Our target today is SAP18, a subunit of a histone deacetylase complex, and our binder is a small helical protein of 93 residues. Here are the two chains.

Target sequence: MAVESRVTQEEIKKEPEKPIDREKTCPLLLRVFTTNNGRHHRMDEFSRGNVPSSELQIYTWMDATLKELTSLVKEVYPEARKKGTHFNFAIVFTDVKRPGYRVKEIGSTMSGRKGTDDSMTLQSQKFQIGDYLDIAITPPNRAPPPSGRMRPY

Starting binder sequence: SKKILEALAAFAQQLAESSPSEGGKQQLQQLRELLEQLGKFGPPSIPAMIRNIRNFLKRNKLSPNFRKFFEALLKILEIFEEERKKEEKKKKQ

This is the structural model for those sequences.
């Protein structure tokens, strides 16, 4: 009896990124929300046309990396350039089949340090136009936030 | 507001018509999709939008039609911000 559990093809193969010619491709409008305490916004802050007050609107493309997005956030918040500042990225999205917003943590970056997620793109994480990006920022001299206790719903 | 989005849509149409290739039609469709995002979400702060668009244009090389579109958007936002500042100044006098 063959018991080879074929883990889904998506788990074992890298999806090729579709190349984007940024000069010939219209940018998308990316809505970004930030915190400064290392915690993502609660999903009920996105209900009924409401959004958190920390909104940034960034024009970019689907091949934008977490490193590139970190640099754009630092243009708005220069204090986040301080070495050791941590950025936790999450996609905030909704599903037509169920009410409410959900969050999917995708990766993290740190000021002044190369990380394995730096080259991760919006495209590789299945970001869709209309989704939000939530960035939980932790200052360098702050205790690590409680990890994993508030999971996406 | 609605009049601004309609003017930008007309401008996008003019830009696409000045492009004789199939690329102009694709650019028009992409600009229409961006305008839908702008109309749906609205800006959080005009000064922040102005700064972000200026930095975006400075940082990136764009085809002429996309650059002209963003320059037109930027100009409109600057006019609104100037009018807002005049109204605030008049109110404080």
């Amino acid at each position: 009896m063959a018991v080879e559990s074929r883990v889904t093809q998506e788990e074992i193969k890298k999806e090729p990124e579709k190349p984007i010619d940024r000069e010939k491709t219209c940018p998308l409008l990316l809505r970004v929300f930030t915190t400064n305490n290392g915690r993502h916004h609660r999903m009920d802050e996105f209900s009924r046309g409401n959004v958190p007050s920390s909104e940034l609107q960034i024009y970019t493309w689907m091949d934008a990396t977490l490193k590139e997005l970190t640099s754009l956030v630092k243009e708005v918040y220069p204090e986040a350039r301080k070495k050791g500042t941590h950025f936790n990225f999450a996609i905030v999205f909704t599903d037509v089949k169920r009410p409410g917003y959900r969050v999917k943590e995708i990766g993290s970056t740190m000021s002044g340090r190369k990380g394995t997620d730096d080259s991760m793109t919006l495209q590789s994480q299945k970001f869709q136009i209309g989704d939000y990006l939530d960035i939980a920022i932790t200052p360098p001299n702050r205790a690590p936030p409680p990890s994993g206790r508030m999971r996406p719903y | 507001s609605k009049k601004i989005l309609e003017a930008l849509a007309a401008f996008a149409q003019q830009l696409a018509e000045s492009s004789p290739s199939e690329g102009g039609k694709q650019q028009l469709q992409q600009l229409r999709e961006l305008l839908e995002q702008l109309g749906k979400f609205g800006p959080p702060s005009i000064p922040a939008m102005i700064r972000n668009i200026r930095n975006f244009l400075k940082r990136n090389k764009l085809s002429p039609n996309f650059r002209k579109f963003f320059e037109a958007l930027l100009k409109i936002l600057e006019i609104f911000e100037e009018e807002r500042k005049k109204e605030e100044k008049k109110k404080k006098q």

A word on evidence: the structures and the binding outcomes you are about to hear all come from computation, and nothing here has been measured.

Now the site. On the target, the binder meets a loop from Arg22 to Pro27, strand residues Leu28 to Arg31 and Gln57 to Tyr59, the ring of Trp61, and a helix carrying Leu72 and Glu75. On the binder, helix 2 lies by Cys26 and Leu29, with Leu34 on Cys26 and Gln37 hydrogen bonding to the backbone of Leu29. Helix 3 sends Phe56 to Pro27, Tyr59 and Trp61. The next loop follows Glu23 and Trp61, and helix 4 places Phe66 on Lys24, Thr25 and Cys26, and Phe70 on Pro27 and Tyr59.

Each design edits the best design so far. As we go, look at the old contact and the new side chain, and make your guess.

## Design 1: two loop positions

The edits are proline 43 to histidine and leucine 62 to asparagine. Both sit in binder loops. Pro43 only grazes the target's Gln57, while Leu62 rests against Trp61.

The proline 43 to histidine, leucine 62 to asparagine variant shows greatly reduced predicted binding to the target, so the starting design stays the best so far. The model finds no dependable placement for this binder, so there are no new contacts to read. One plausible reason is that asparagine is polar and offers Trp61 less greasy surface than leucine, though the histidine could also contribute.

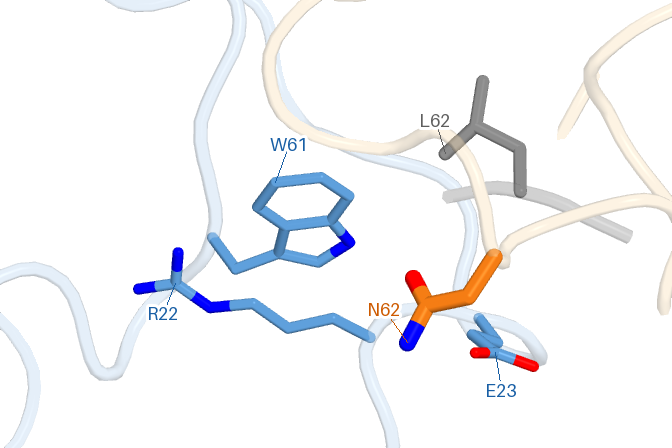
Leucine 62 to asparagine, with the old side chain gray, the new one orange and the target's Arg22, Glu23 and Trp61 blue. In every panel, a dashed line is a polar contact in that particular model; the description keeps to bonds found in a majority of the models.

## Design 2: Leu34 and Leu73

Here we have leucine 34 to lysine, in helix 2, and leucine 73 to methionine, in helix 4. Leu34 sits on the target's Cys26, and Leu73 makes only slight contact with Tyr59.

Introduce both and what you get is a large predicted decline in binding. The best design so far is unchanged. Again the model can't place the binder reliably. Lysine brings a positive charge to a spot where leucine was covering Cys26, and that is the likelier problem; methionine is still greasy. But the two edits arrive together, so this stays a suspicion.

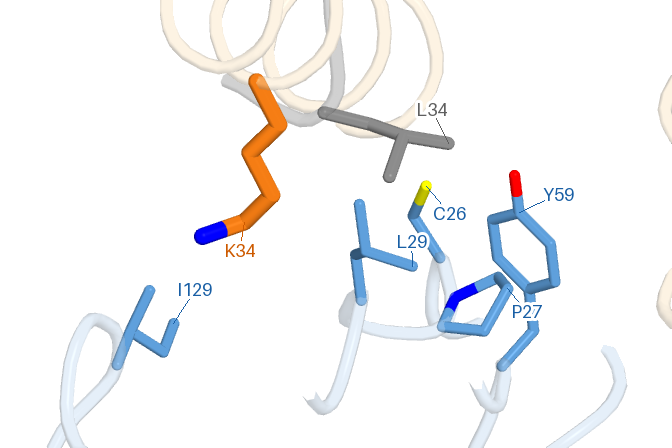
Leucine 34 to lysine, near the target's Cys26, Pro27, Leu29, Tyr59 and Ile129.

## Design 3: two edits along helix 3

Methionine 49 becomes serine and asparagine 55 becomes arginine. Met49 lightly touches the target's Gln57 and Tyr59. Asn55 lightly touches Glu75, on the target's helix.

This variant, set against the best design so far, is predicted to be a stronger binder of the target. Both edits are carried forward. Ser49 now hydrogen bonds to Gln57, and Arg55 lies against Glu75. The chemistry suits both places: a small polar group meets a polar side chain, and a positive charge meets a negative one. We can't say how the gain divides between them.

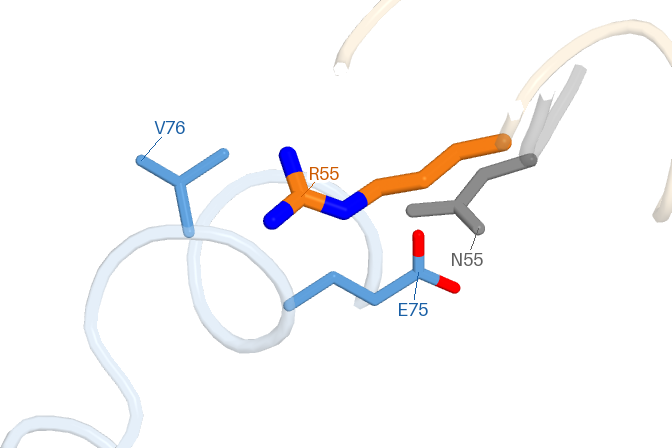
Asparagine 55 to arginine, beside the target's Glu75 and Val76.

## Design 4: Gln27 and Phe66

The edits are glutamine 27 to isoleucine, in helix 2, and phenylalanine 66 to tyrosine, in helix 4. Gln27 has no lasting contact with the target. Phe66 covers Lys24, Thr25 and Cys26.

Against the best design so far, the pair is predicted to leave a poorer binder, so neither edit is kept. Yet Tyr66 covers the same three target residues, and Ile27 still touches nothing steadily. The contacts don't explain this decline, and I would leave it at that.

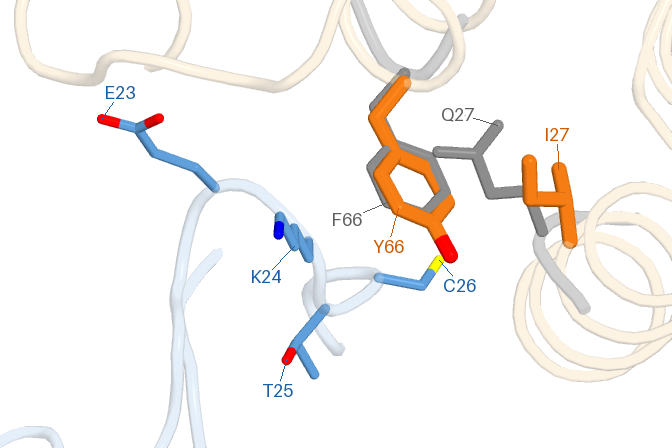
Phenylalanine 66 to tyrosine and glutamine 27 to isoleucine, with the target's Glu23, Lys24, Thr25 and Cys26.

## Design 5: Lys3, Gln27 and Leu34

Three edits: lysine 3 to glutamate in helix 1, glutamine 27 to isoleucine again, and leucine 34 to histidine. The first two positions have no steady target contact. Leu34 is the one at the interface, on Cys26.

As a variant of the best design so far, this is predicted to be a much weaker binder of the target, and the best stays as it was. No trustworthy pose emerges. Histidine is more polar than leucine, which may suit the Cys26 surface less well, but nothing here separates it from the other two edits.

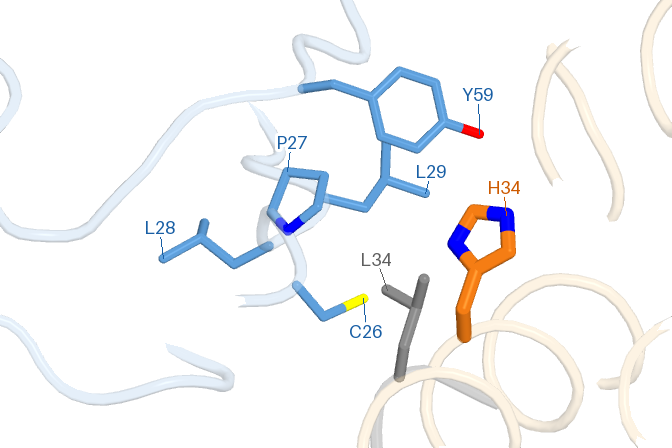
Leucine 34 to histidine, near the target's Cys26, Pro27, Leu28, Leu29 and Tyr59.

## Design 6: Phe41, Gly42 and Phe66

Now phenylalanine 41 to methionine, glycine 42 to serine, and phenylalanine 66 to histidine. In the best design so far, Phe41 lies on the target's Leu29 and Arg31, Gly42 has no steady contact, and Phe66 covers Lys24, Thr25 and Cys26.

Substitution set as named; predicted standing against the best design so far: it underperforms by a wide margin. None of it is carried forward. Met41 turns up on Gln57 instead of Leu29 and Arg31. His66 keeps Thr25 and Cys26 but loses Lys24, and the unedited Gln37 loses Ile129. The likely reason is this combined loss of contact, with no single edit to blame.

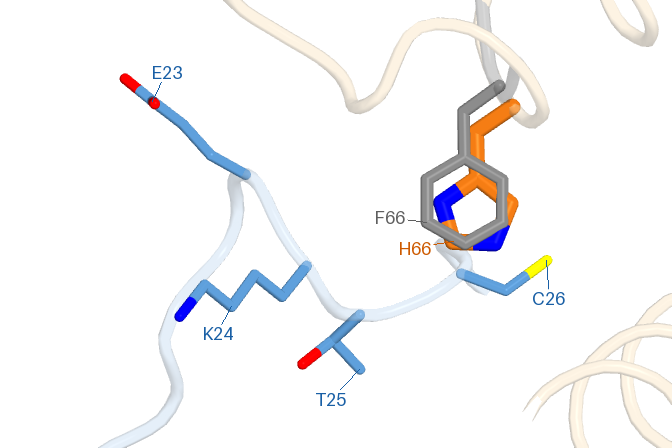
Phenylalanine 66 to histidine, with the target's Glu23, Lys24, Thr25 and Cys26.

## Design 7: Arg51, Phe56 and Phe66

The edits are arginine 51 to phenylalanine, phenylalanine 56 to methionine, and phenylalanine 66 to tyrosine. Arg51 has no steady contact. Phe56 is tucked among the target's Pro27, Tyr59 and Trp61, and Phe66 is on its usual loop.

This variant shows essentially unchanged predicted binding to the target, and the best design so far keeps its place. The contacts do move. Phe51 reaches Glu75, Met56 keeps Pro27 and Trp61 but gives up Tyr59, and Tyr66 holds all three of its partners. Elsewhere, Asn52 trades its hydrogen bond to the backbone of Gln57 for one to the backbone of Tyr59, Arg55 gains a hydrogen bond to Ser71, and Arg59 loses Leu72. Gains and losses may roughly cancel.

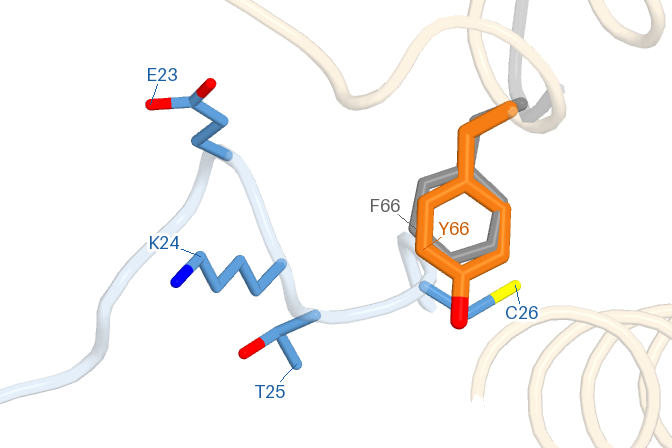
Phenylalanine 66 to tyrosine, with the target's Glu23, Lys24, Thr25 and Cys26.

## Design 8: three phenylalanines

Phenylalanine 41 becomes methionine, phenylalanine 66 becomes tyrosine, and phenylalanine 70 becomes leucine. Phe41 covers Leu29 and Arg31, Phe66 covers Lys24 to Cys26, and Phe70, a turn further along helix 4, sits on Pro27 and Tyr59.

Introduce these three and what you get is a large predicted decline in binding. The best design so far stands. The model offers no reliable pose. Two aromatic rings are gone from the interface, which may cost contact surface, but we can't tell which loss matters more.

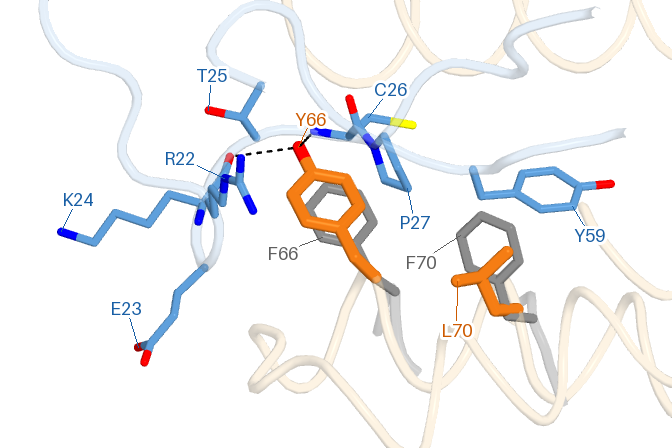
Phenylalanine 66 to tyrosine and phenylalanine 70 to leucine, with the target's Arg22, Glu23, Lys24, Thr25, Cys26, Pro27 and Tyr59.

## Design 9: Leu34 and Phe41

Two edits in helix 2: leucine 34 to histidine and phenylalanine 41 to isoleucine. Leu34 sits on Cys26, and Phe41 on Leu29 and Arg31.

The variant, set against the best design so far, is predicted to be a far weaker binder of the target, and is set aside. The whole binder shifts. His34 now meets Leu29, Ile41 meets nothing steadily, and Gln27 moves onto Cys26. Gln30 loses its hydrogen bond to the backbone of Cys26, and Gln37 loses Ile129. Isoleucine is smaller than phenylalanine and has no ring, which may be why position 41 loses its hold.

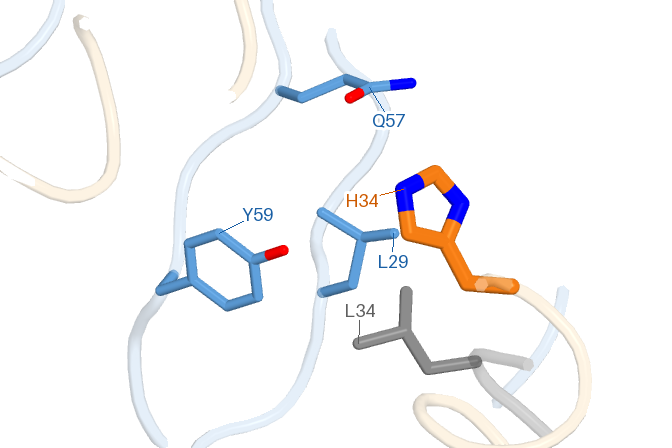
Leucine 34 to histidine, with the old binder laid onto the new pose and the target's Leu29, Gln57 and Tyr59 shown.

## Design 10: Leu34, Phe70 and Leu73

The edits are leucine 34 to tyrosine, phenylalanine 70 to leucine, and leucine 73 to proline. Leu34 covers Cys26, Phe70 covers Pro27 and Tyr59, and Leu73 lightly touches Tyr59.

Against the best design so far, this is predicted to leave a much poorer binder, and nothing is kept. There is no dependable pose. Proline tends to disrupt a helix, and residue 73 lies in helix 4, so that edit is a fair suspect, though not an isolated one.

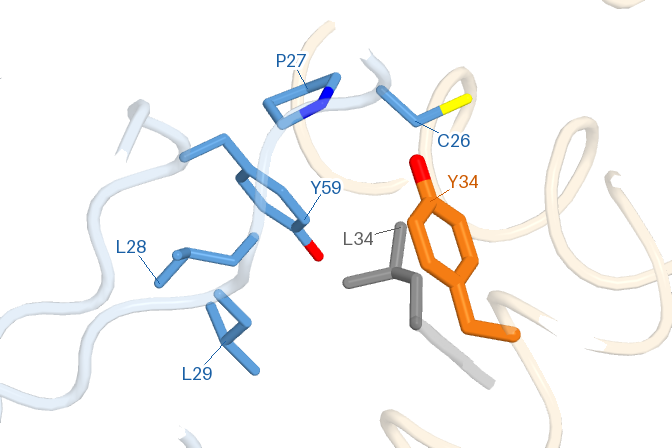
Leucine 34 to tyrosine, near the target's Cys26, Pro27, Leu28, Leu29 and Tyr59.

## Design 11: Phe56 and Leu73

Phenylalanine 56 becomes tryptophan, and leucine 73 becomes alanine. Phe56 sits among Pro27, Tyr59 and Trp61; Leu73 has its slight contact with Tyr59.

As a variant of the best design so far, this is predicted to be a much weaker binder of the target. The best is unchanged, and the model again can't settle the binder. Tryptophan is aromatic too, but larger than phenylalanine, so it may not fit the same space. Alanine, for its part, removes most of a greasy side chain.

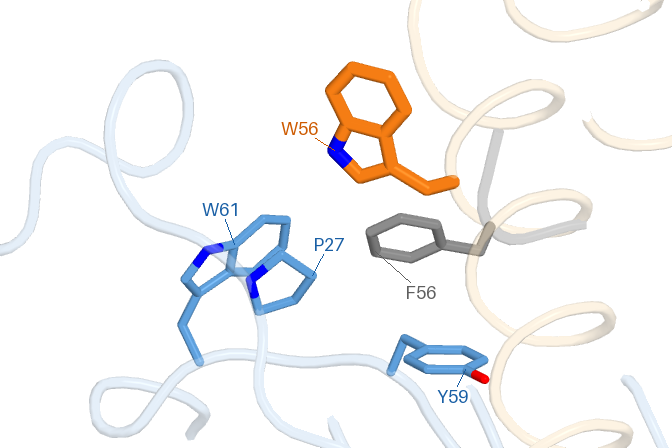
Phenylalanine 56 to tryptophan, near the target's Pro27, Tyr59 and Trp61.

## Design 12: Asn60, Phe66 and Phe80

Three edits: asparagine 60 to valine, in the loop after helix 3; phenylalanine 66 to tyrosine; and phenylalanine 80 to methionine, far along helix 4. Asn60 lies on the target's Trp61, Phe66 on Lys24, Thr25 and Cys26, and Phe80 has no steady contact.

Substitution set as named; predicted standing against the best design so far: it outperforms it. All three edits go forward. The contact partners are the same as before. Valine is greasier than asparagine and may suit the face of Trp61 better, but the contacts alone don't show where the gain comes from.

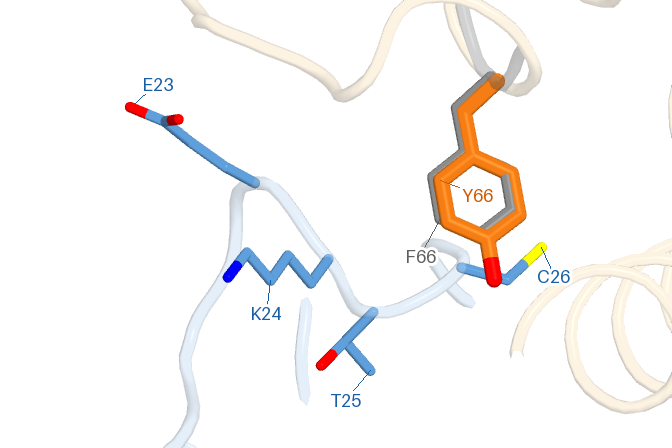
Phenylalanine 66 to tyrosine, with the target's Glu23, Lys24, Thr25 and Cys26.

## Design 13: Leu38, Leu62 and Phe70

On this new background come leucine 38 to alanine, leucine 62 to tryptophan, and phenylalanine 70 to leucine. Leu38 brushes Leu29 and Tyr59, Leu62 rests on Trp61, and Phe70 on Pro27 and Tyr59.

This variant shows greatly reduced predicted binding to the target, so the best design so far stays. No reliable pose is found. The three edits change side-chain size at three contact points at once, which may upset the fit; more than that we can't say.

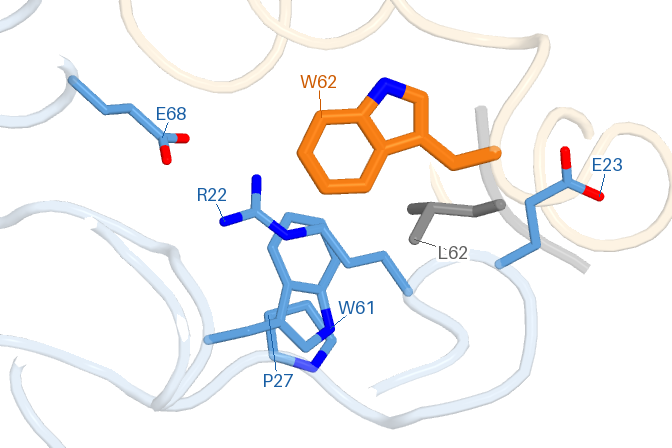
Leucine 62 to tryptophan, near the target's Arg22, Glu23, Pro27, Trp61 and Glu68.

## Design 14: Leu34 and Pro44

The edits are leucine 34 to histidine and proline 44 to isoleucine. Leu34 covers Cys26, and Pro44, in the loop between helices 2 and 3, lies on Gln57.

Introduce them and what you get is a large predicted decline in binding. Neither is kept. His34 leaves Cys26 for Leu29, and Ile44 has only faint contact with Arg31 and Gln57. Tyr66 gains a hydrogen bond to the backbone of Cys26, while Ser63 loses its side-chain hydrogen bond to the backbone of Glu23. The weaker hold at positions 34 and 44 together may outweigh the gain.

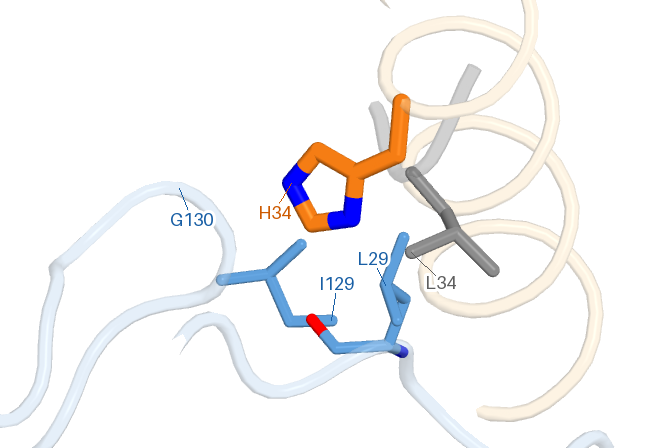
Leucine 34 to histidine, with the old binder laid onto the new pose and the target's Leu29, Ile129 and Gly130 shown.

## Design 15: Ile53, Arg59 and Lys61

Isoleucine 53 becomes valine, arginine 59 becomes leucine, and lysine 61 becomes tyrosine. Ile53 lies on Tyr59 of the target, Arg59 on Leu72, and Lys61 on Glu23.

The variant, set against the best design so far, is predicted to be a far weaker binder of the target, and the best holds. Val53 still meets Tyr59 and Tyr61 still meets Glu23, but Leu59 has no steady partner. Leucine is shorter than arginine and may not reach Leu72. Losing lysine's positive charge beside Glu23 could matter too.

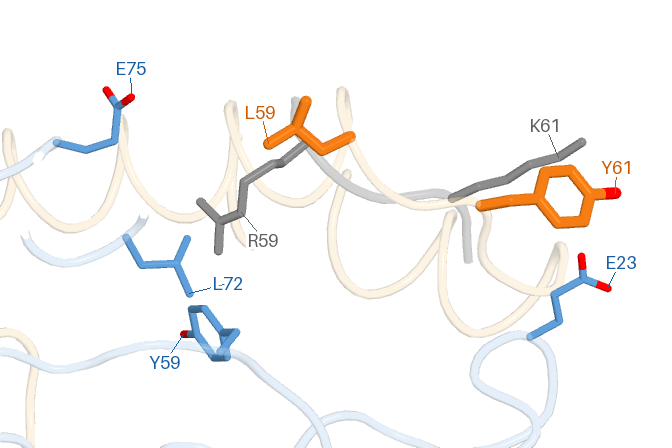
Arginine 59 to leucine and lysine 61 to tyrosine, with the target's Glu23, Tyr59, Leu72 and Glu75.

## Design 16: Asn52, Tyr66 and Phe70

The edits are asparagine 52 to tyrosine, tyrosine 66 to methionine, and phenylalanine 70 to leucine. Asn52 hydrogen bonds through its side chain to the backbone of Gln57. Tyr66 covers Lys24 to Cys26, and Phe70 covers Pro27 and Tyr59.

Against the best design so far, this is predicted to leave a much poorer binder, and it goes no further. The pose is not dependable. Tyrosine is much bulkier than asparagine, so it may not fit where Asn52 made its hydrogen bond, but two aromatic contacts change at the same time.

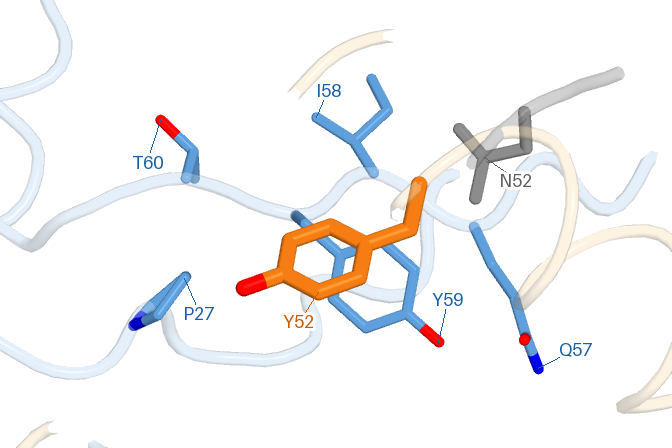
Asparagine 52 to tyrosine, near the target's Pro27, Gln57, Ile58, Tyr59 and Thr60.

## Design 17: Leu38, Ile53 and Tyr66

Leucine 38 and isoleucine 53 both become tyrosine, and tyrosine 66 goes back to phenylalanine. Leu38 brushes Leu29 and Tyr59, Ile53 lies on Tyr59, and Tyr66 is on its loop.

As a variant of the best design so far, this is predicted to be a much weaker binder of the target, so the best remains. Once more, no trustworthy pose. Two larger, more polar side chains near Tyr59 may crowd that surface. Phenylalanine 66 was present in earlier designs with dependable poses, so it seems a less likely cause.

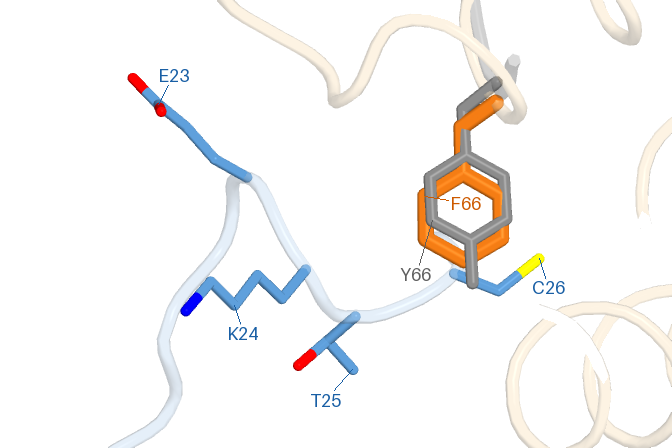
Tyrosine 66 to phenylalanine, with the target's Glu23, Lys24, Thr25 and Cys26.

## Design 18: Leu34, Phe41 and Phe56

The edits are leucine 34 to histidine, phenylalanine 41 to isoleucine, and phenylalanine 56 to methionine. Leu34 covers Cys26, Phe41 covers Arg31, and Phe56 sits among Pro27, Tyr59 and Trp61.

Substitution set as named; predicted standing against the best design so far: it matches it, and does not replace it. The binder shifts. His34 touches Leu29 and Gln57 and hydrogen bonds to Gln57; Ile41 has no steady contact; Met56 keeps Pro27 and Trp61. Gln30 lets go of Cys26, but Gln27 hydrogen bonds to its backbone and also reaches Leu28 and Ile129. Asn52 loses its hydrogen bond to Gln57. The new polar contacts may make up for those lost.

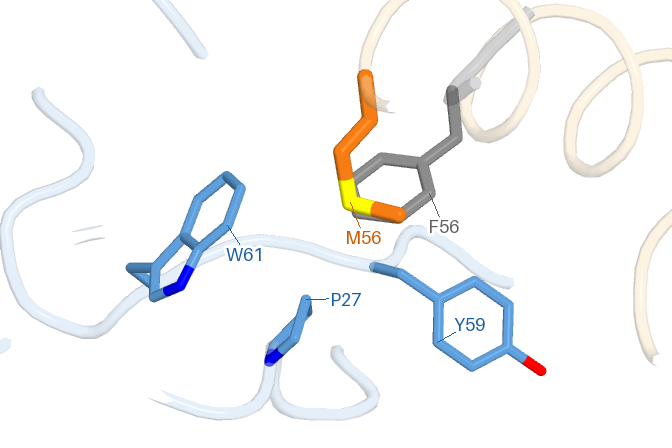
Phenylalanine 56 to methionine, near the target's Pro27, Tyr59 and Trp61.

## Where we end up

The overall best is the design that came out of the twelfth round. It carries Ser49, Arg55, Val60, Tyr66 and Met80, and is predicted to bind far better than the starting design.

Final binder sequence: SKKILEALAAFAQQLAESSPSEGGKQQLQQLRELLEQLGKFGPPSIPASIRNIRRFLKRVKLSPNYRKFFEALLKILEIMEEERKKEEKKKKQ

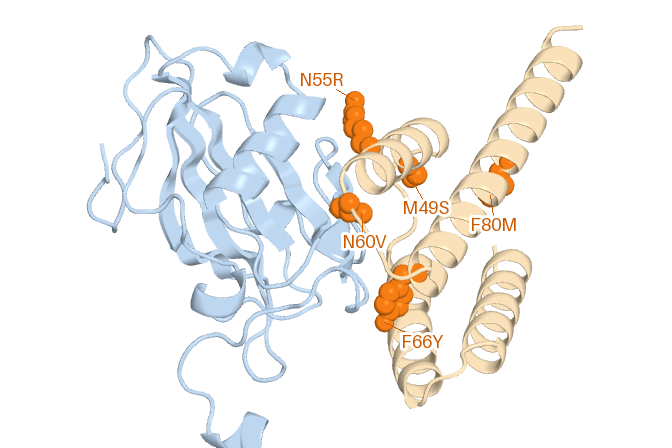
The whole final complex, target pale blue and binder pale orange, with the side chains that differ from the start as orange spheres.

## What this target wants from a binder

The predictions favor a greasy surface with well-placed polar contacts around it. At the center are Pro27, Tyr59 and Trp61. Phenylalanine 56 serves there, and methionine appears in two designs that hold level, so a ring is not strictly required. Tryptophan comes only in a design that falls sharply, alongside another edit. Keep phenylalanine at 70: every design with leucine there does much worse, though never as a lone change. Leucine 62 and valine 60 suit Trp61.

Around the loop from Lys24 to Cys26, an aromatic residue at 66 is favored. Phenylalanine and tyrosine make the same contacts, and tyrosine's results vary with its companions. Leucine 34 is the safer choice over Cys26; lysine, tyrosine and histidine all appear in large declines, although histidine also appears in one design that holds level after a shift. Phenylalanine 41 is likewise the safer choice, with the same exception for isoleucine.

For the polar contacts, the predictions favor asparagine 52 and glutamines 30 and 37 for hydrogen bonds to the target's backbone, serine 49 near Gln57, and arginine 55 near Glu75. Arginine 59 is worth keeping by Leu72, and lysine 61 by Glu23, though both were tested only together.

What to avoid, then, is a charge over Cys26, proline within helix 4, and several changes of size at once around Tyr59. These are cautions rather than rules, because no edit here was ever tried alone.